# Fitting a nanobody to an acyl carrier protein

How do you grip a surface where small nonpolar patches lie among charged side chains? A binder has to cover the hydrocarbon while leaving each polar group either a partner or access to water. That is our problem at this largely helical site on an acyl carrier protein from Yinghuangia.

Here is the target: MNAPFGYEELSSLMKATAGIAADPLEMAANPESSFADFGLDSLGLMAIVAEIEHNYGTPLGPDAENRKSPREFVELVNSQLTSGV

And here is our starting nanobody: QVQLVESGGGLVQAGGSLRLSCGASGTISDTISNGWYRQASGKQRELVASIDDLDYAAYADSVKGRFTISRDNAKNTVYLQMNSLKPEDTAVYYCKARVLEDGRYHDYWGQGTQVTVSS

Predicted starting complex, target first:
Amino acid sequence: MNAPFGYEELSSLMKATAGIAADPLEMAANPESSFADFGLDSLGLMAIVAEIEHNYGTPLGPDAENRKSPREFVELVNSQLTSGV
Amino acid sequence: QVQLVESGGGLVQAGGSLRLSCGASGTISDTISNGWYRQASGKQRELVASIDDLDYAAYADSVKGRFTISRDNAKNTVYLQMNSLKPEDTAVYYCKARVLEDGRYHDYWGQGTQVTVSS
Repeated sequence: MNAPFGYEELSSLMKATAGIAADPLEMAANPESSFADFGLDSLGLMAIVAEIEHNYGTPLGPDAENRKSPREFVELVNSQLTSGV
Repeated sequence: QVQLVESGGGLVQAGGSLRLSCGASGTISDTISNGWYRQASGKQRELVASIDDLDYAAYADSVKGRFTISRDNAKNTVYLQMNSLKPEDTAVYYCKARVLEDGRYHDYWGQGTQVTVSS
């Protein structure tokens, strides 16, 4: 099943908002890895959440900033984008 | 005790297409990611496409827009659709599965299939 938000989109946001050069190919290959393993801290994750909420017009919920891994985060974002509110 | 077997390789003219398949023997219900790697003669093996257990995929820049990785969980099969092939895509292609087994991650590799793209 194809998702509207994937590792390519996440990698672009990490670079644009936090200056992190994370390879989306490595994220897909290592879904067990954490954001910290790619060098993104909690402040950087908060900035990414804010950017997604702005761009899509959809709140991600109070726990978005607590997702420790790119895989969990991508899953959360796509679940919110499909909920319609 | 998973064994991976690649198929679908062969000789193709530049601009052509091939679809590689990677079948698995045995049970692989705990696969967390699949990947396709390639190794040209005298070169290092490189990762060209990956897909996780939620079907989120990513690609190396050299193949983006031309290659597509996909999975069929019912058949325990992973595919690589290769379009607009170039002579530089000539390599042995290997599939990989990363599996969570007894709380540990293990990588399984296929034996490889040759892809040759003639100019």

All structures and binding effects here are model predictions, and experiments might show something different. Numbering runs sequentially along each chain, without an antibody scheme.

At the outset, the binder's CDR2 spans target residues Y7, P24, L25, A28, A29 and the helix bearing R71 and V74. CDR1 meets target A29 and P31, and CDR3 reaches target N30 and E32. Every mutation is in the binder, and we compare each candidate with the baseline, the best design so far.

## Y56L+A58W

Y56L+A58W is likely, relative to the baseline, very detrimental to predicted binding. In the starting CDR2, Y56 rests against target A3, Y7 and V74 and hydrogen-bonds to N78, while A58 meets target P24 and L25. The candidate cannot be placed reliably. Tryptophan may be too bulky, but we cannot separate the mutations, and we keep neither.

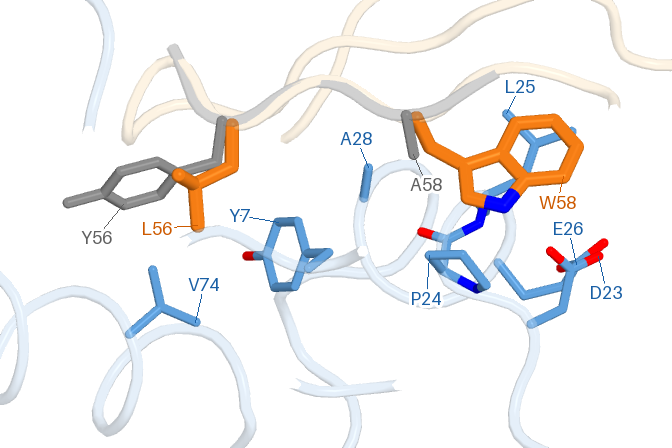
Y56L+A58W is laid onto the earlier design's pose, with old side chains gray, new ones orange, and target residues including Y7, P24, L25 and V74 blue. Only one of the repeated predictions is pictured each time, with dashes for its possible hydrogen bonds; the text counts only contacts that most of the models share.

## Y56I+R104S

With Y56I+R104S, the modelled association seems to improve. Isoleucine keeps the contacts with target A3, Y7 and V74 while giving up the hydrogen bond to N78, so a compact, branched hydrocarbon may suit this patch. Position 104, in CDR3, has no lasting contact before or after, though it could share the credit. Both mutations enter the baseline.

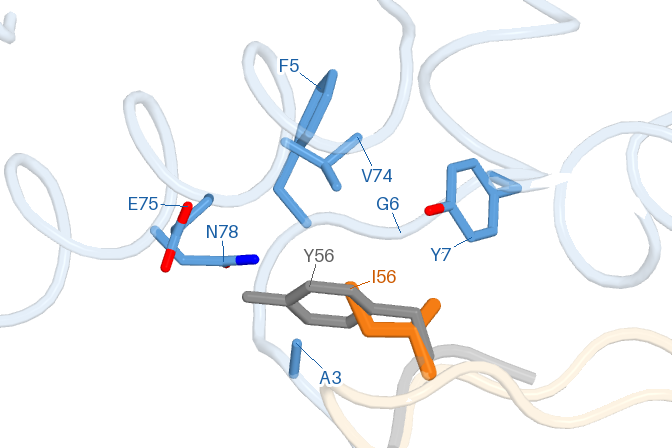
Y56I is shown beside target A3, Y7, V74 and N78.

## I56Y+D102G

Per the model, I56Y+D102G probably lowers affinity. Tyrosine regains its hydrogen bond to target N78 and touches Y7 and V74, but the A3 contact goes. CDR3 position 102 engages nothing consistently in either form. The restored bond is evidently not enough to carry this pair, and the baseline stands.

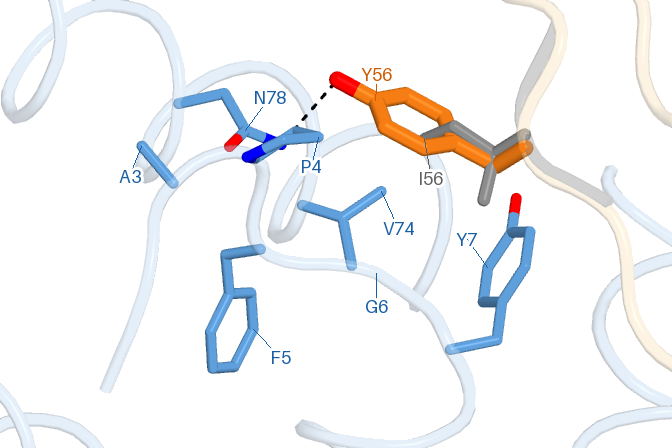
I56Y appears with target A3, Y7, V74 and N78.

## R98Q

R98Q is predicted to be strongly detrimental to binding. In CDR3, R98 forms a salt bridge with target E32 and a hydrogen bond with N30. Shorter, neutral glutamine only grazes that region. Binder S33 also loses its packing against target A29, and binder D52 against target P31. Arginine's charge and reach appear to anchor this edge, so it stays.

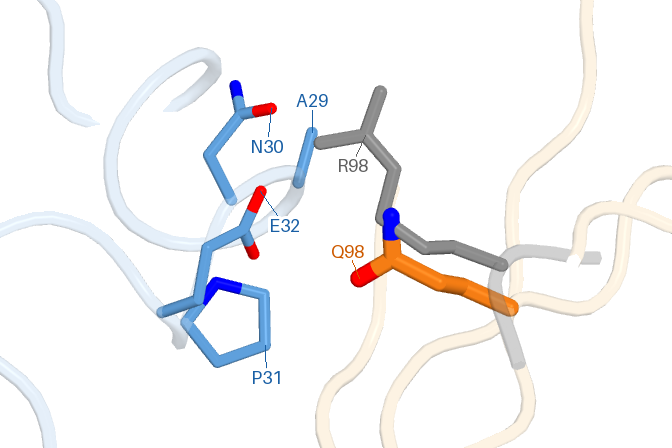
R98Q faces target A29, N30, P31 and E32.

## I32S

With I32S, the computed association seems to hold. The CDR1 isoleucine lies against target P31 and E32, whereas serine just brushes P31, and binder D52 loses its own contact with that proline. This packing appears dispensable, but with no gain we retain I32.

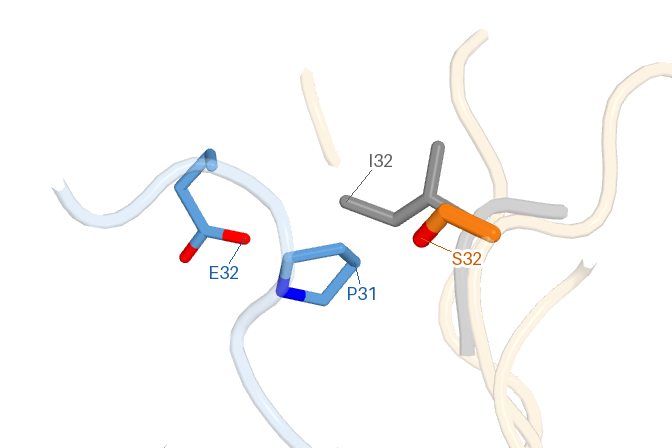
I32S sits near target P31 and E32.

## D55N+D107N

Per the model, D55N+D107N probably boosts affinity. In CDR2, D55 only skims target M1 and N55 has no regular partner; CDR3 position 107 has none either way. Elsewhere, binder R98 gains packing against target E32. Direct contacts explain little, although removing negative charge could ease the approach to an acidic protein. We carry both forward.

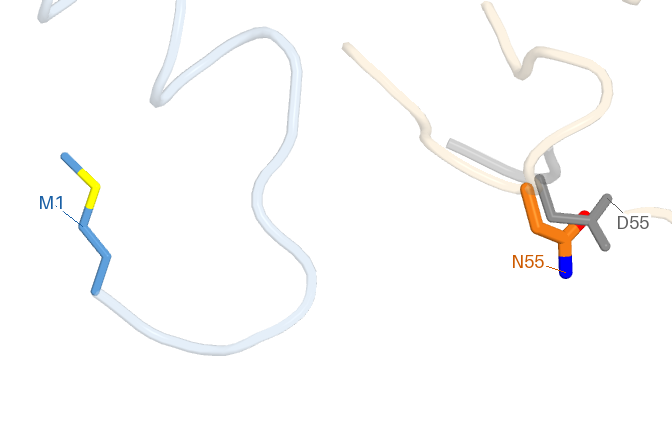
D55N is shown with target M1.

## I56Y+Y105L

Relative to the baseline, I56Y+Y105L is expected to harm binding. Tyrosine at 56 trades target G6 for A3 and N78, again with the hydrogen bond. In CDR3, leucine at 105 touches target E32, as tyrosine does in the baseline. The contacts do not tell us which change is costly, and both are dropped.

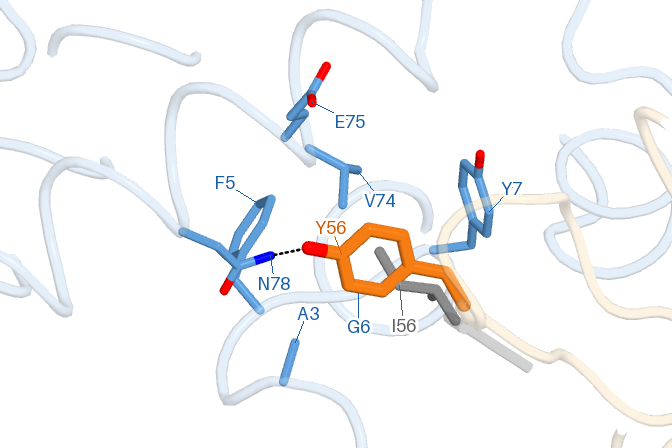
I56Y is seen among target A3, G6, Y7, V74 and N78.

## A58N

With A58N, the predicted association seems to deteriorate sharply. Asparagine still meets target P24 and L25 and adds A28. Yet binder I32 and D52 lose target P31, and binder L54 loses target R71. A larger, polar group on this nonpolar patch may shift the whole binder. We keep alanine.

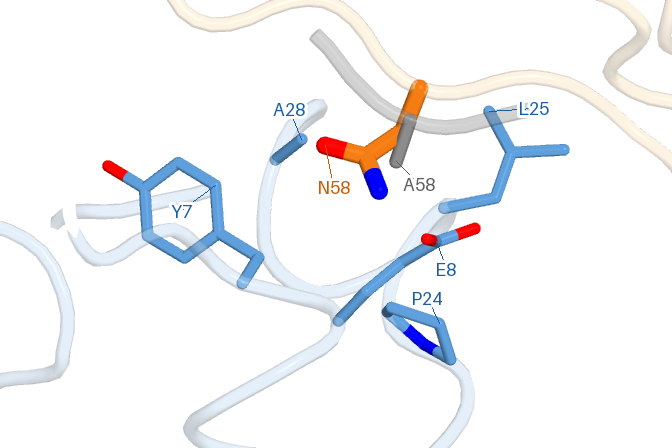
A58N lies beside target P24, L25 and A28.

## D30N+I56Y

The model suggests that D30N+I56Y reduces affinity. Binder position 30, in CDR1, makes no persistent contact with either side chain. Y56 once more exchanges target G6 for A3 and N78, including the hydrogen bond. Notice that shedding a negative charge does not guarantee a gain when another change comes along. The baseline is unchanged.

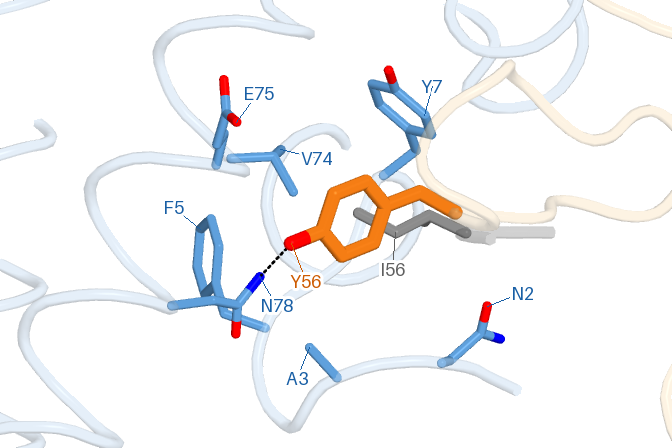
I56Y is drawn with target A3, Y7, V74 and N78.

## L54V+Y105F

L54V+Y105F is likely unfavorable for modelled binding. In CDR2, L54 lies across target R71 and E75, while the shorter valine reaches only E75. F105 preserves the contact with target E32, but packing is lost between binder I56 and target V74, and between binder R98 and target E32. Reduced reach at 54 is a plausible cause, though not isolated. Neither mutation stays.

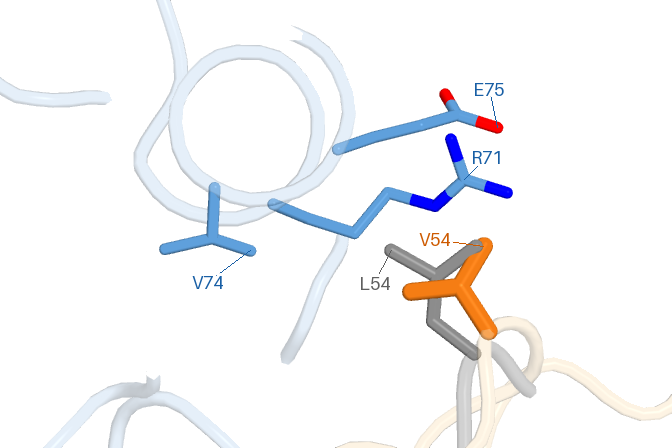
L54V faces target R71, V74 and E75.

## S33T+A58L

With S33T+A58L, the computed association seems to weaken greatly. In the baseline, CDR1 residue S33 sits by target A29 and P31, and binder A58 by target P24 and L25. The candidate has no dependable bound arrangement. Both mutations add bulk, so crowding at either spot could be responsible, and we discard the pair.

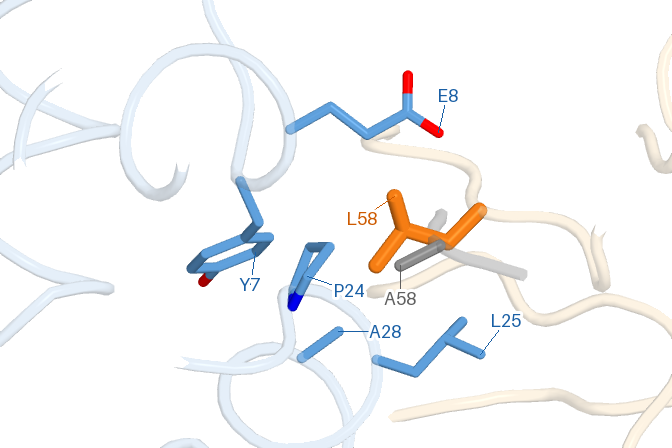
A58L appears near target Y7, P24, L25 and A28.

## A58S

Per the model, A58S probably lowers affinity a great deal. Serine keeps the contact with target L25 and replaces alanine's packing against P24 with a hydrogen bond to its backbone. Serine is small, so size alone is an unlikely explanation. Perhaps that bond fails to repay the cost of taking a hydroxyl out of water. Alanine remains.

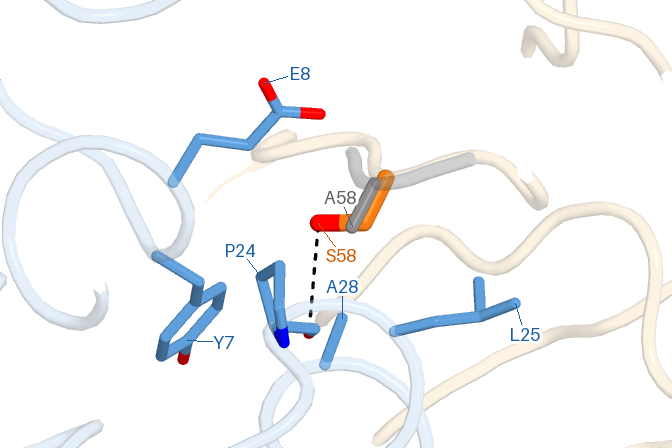
A58S is shown against target P24 and L25.

## A58V

A58V is predicted to be detrimental to binding. Valine adds target Y7, E8 and A28 to alanine's contacts, but binder S50, D52 and R98 lose packing against target A29, P31 and E32, respectively. The penalty is milder than with serine or asparagine, suggesting that the position needs to be both nonpolar and small. We stay with A58.

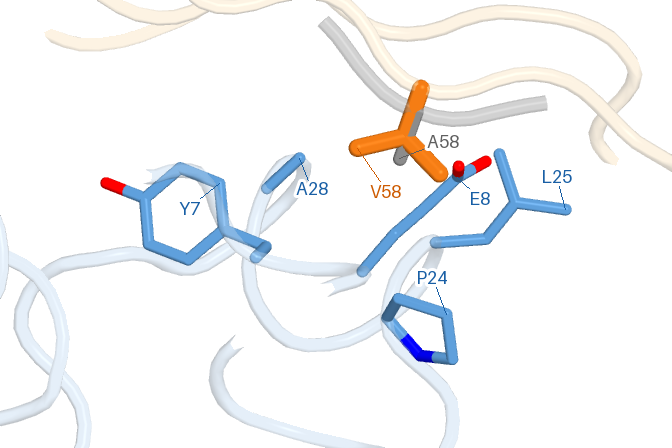
A58V sits among target Y7, E8, P24, L25 and A28.

## S50A

With S50A, the modelled association seems to strengthen. This CDR2 position touches target A28 and A29 before and after. Binder S33 gains a hydrogen bond to the backbone of target A28, although binder R98 loses packing against target E32. Removing the hydroxyl probably gives the target's alanines a better-matched neighbor. S50A joins the baseline.

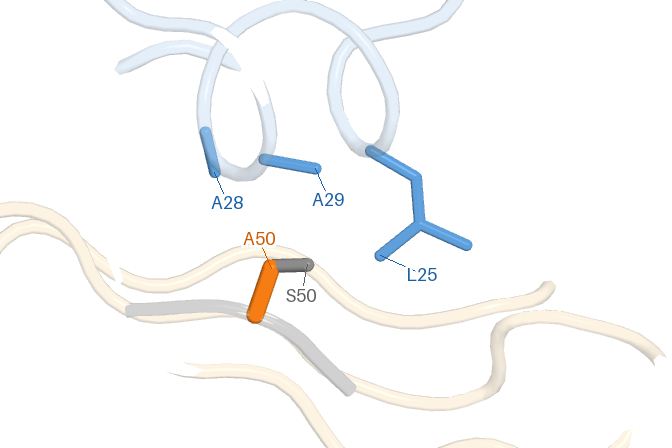
S50A faces target L25, A28 and A29.

## D30G+I56Y

According to the model, D30G+I56Y probably weakens affinity. Binder position 30 still has no stable partner. Y56 hydrogen-bonds to target N78 and retains Y7 and V74, but gives up A3 and G6. Tyrosine has now fallen behind with several different companion mutations, which points toward position 56 without isolating it. We keep the baseline.

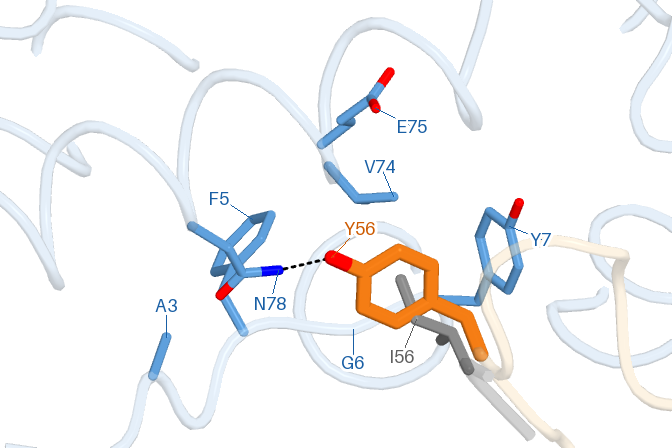
I56Y appears alongside target A3, G6, Y7, V74 and N78.

## L54S

Compared with the baseline, L54S is expected to impair binding. Serine holds neither of leucine's contacts with target R71 and E75, and binder I56 loses target V74. Charged side chains have hydrocarbon stems, and leucine probably lies along these in a way that serine cannot. Leucine stays.

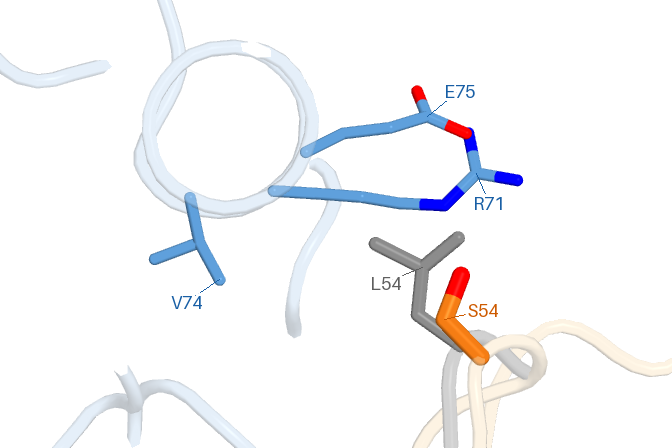
L54S is drawn beside target R71, V74 and E75.

## I51L+L54R

With I51L+L54R, the predicted association seems to deteriorate. CDR2 position 51 scarcely reaches target A28 in either form. At 54, arginine replaces leucine's packing with a salt bridge to target E75, but also brings its positive charge close to target R71. Repulsion and lost packing may outweigh the new pairing. Neither mutation is kept.

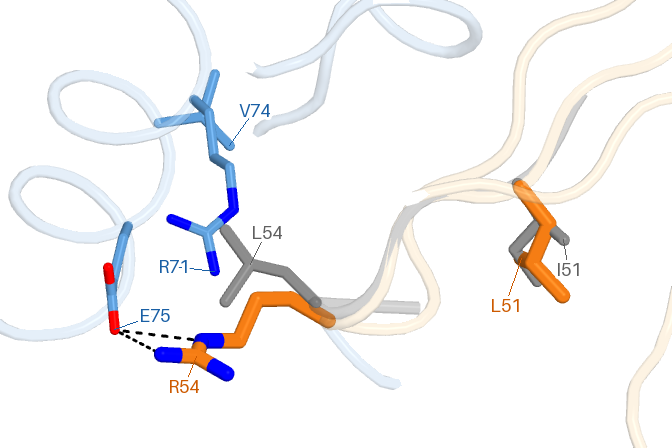
I51L+L54R is shown with target R71, V74 and E75.

## D52W

Per the model, D52W probably cuts affinity severely. In CDR2, D52 hydrogen-bonds to target Y7 and nestles against Y7 and P31. With tryptophan, no reliable placement emerges. The large ring presumably neither fits this space nor reproduces that bond, so we retain aspartate.

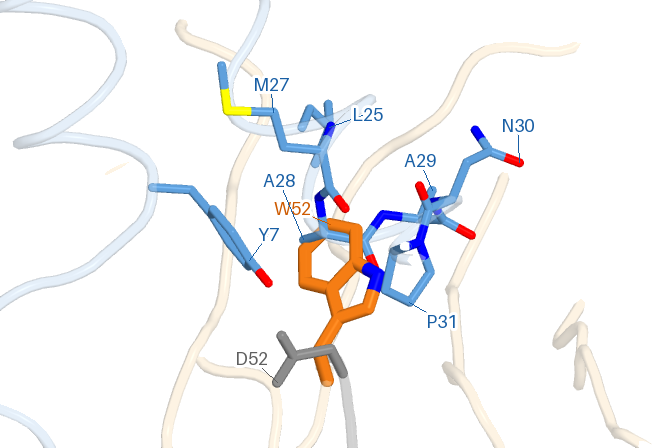
D52W is laid onto the earlier design's pose near target Y7, A28 and P31.

## What this target asks of a binder

The best design overall carries S50A+D55N+Y56I+R104S+D107N. It is predicted to bind far better than the start, with a confidently modelled interface.

Here is its sequence: QVQLVESGGGLVQAGGSLRLSCGASGTISDTISNGWYRQASGKQRELVAAIDDLNIAAYADSVKGRFTISRDNAKNTVYLQMNSLKPEDTAVYYCKARVLEDGSYHNYWGQGTQVTVSS

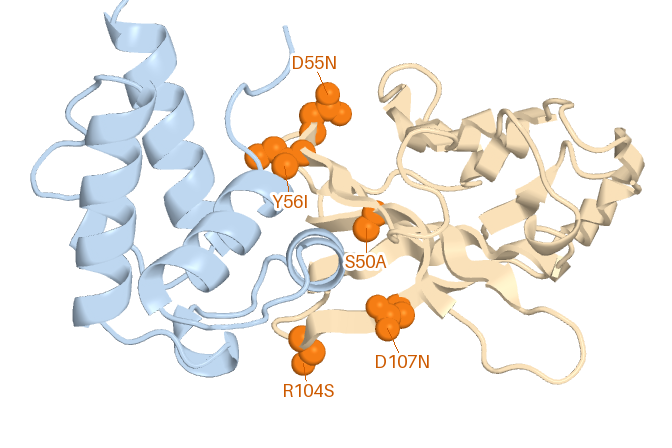
The whole final complex shows the target in pale blue, the binder in pale orange, and side chains that differ from the start as orange spheres.

The predictions favor an interface centered on CDR2, with nonpolar side chains of carefully matched size. That means alanine at 50 against target A28 and A29, alanine at 58 against target P24 and L25, and leucine at 54 across target R71 and E75. Isoleucine at 56 appears to suit target A3, G6, Y7 and V74, although that evidence comes from paired mutations.

They also favor keeping the polar anchors, binder D52 with target Y7 and binder R98 with target E32. Binder S33 bonds to the target backbone, and binder D53 and K64, both untested, form salt bridges with target R71 and E8. Neutral amides at binder 55 and 107 help as a pair, while position 32 tolerates serine.

What they disfavor in the binder is bulk or polarity at 58, a large ring at 52, a shorter or positive side chain at 54, loss of the arginine at 98, and probably tyrosine at 56. On this surface, an extra hydrogen bond or salt bridge is not expected to make up for a poorer fit.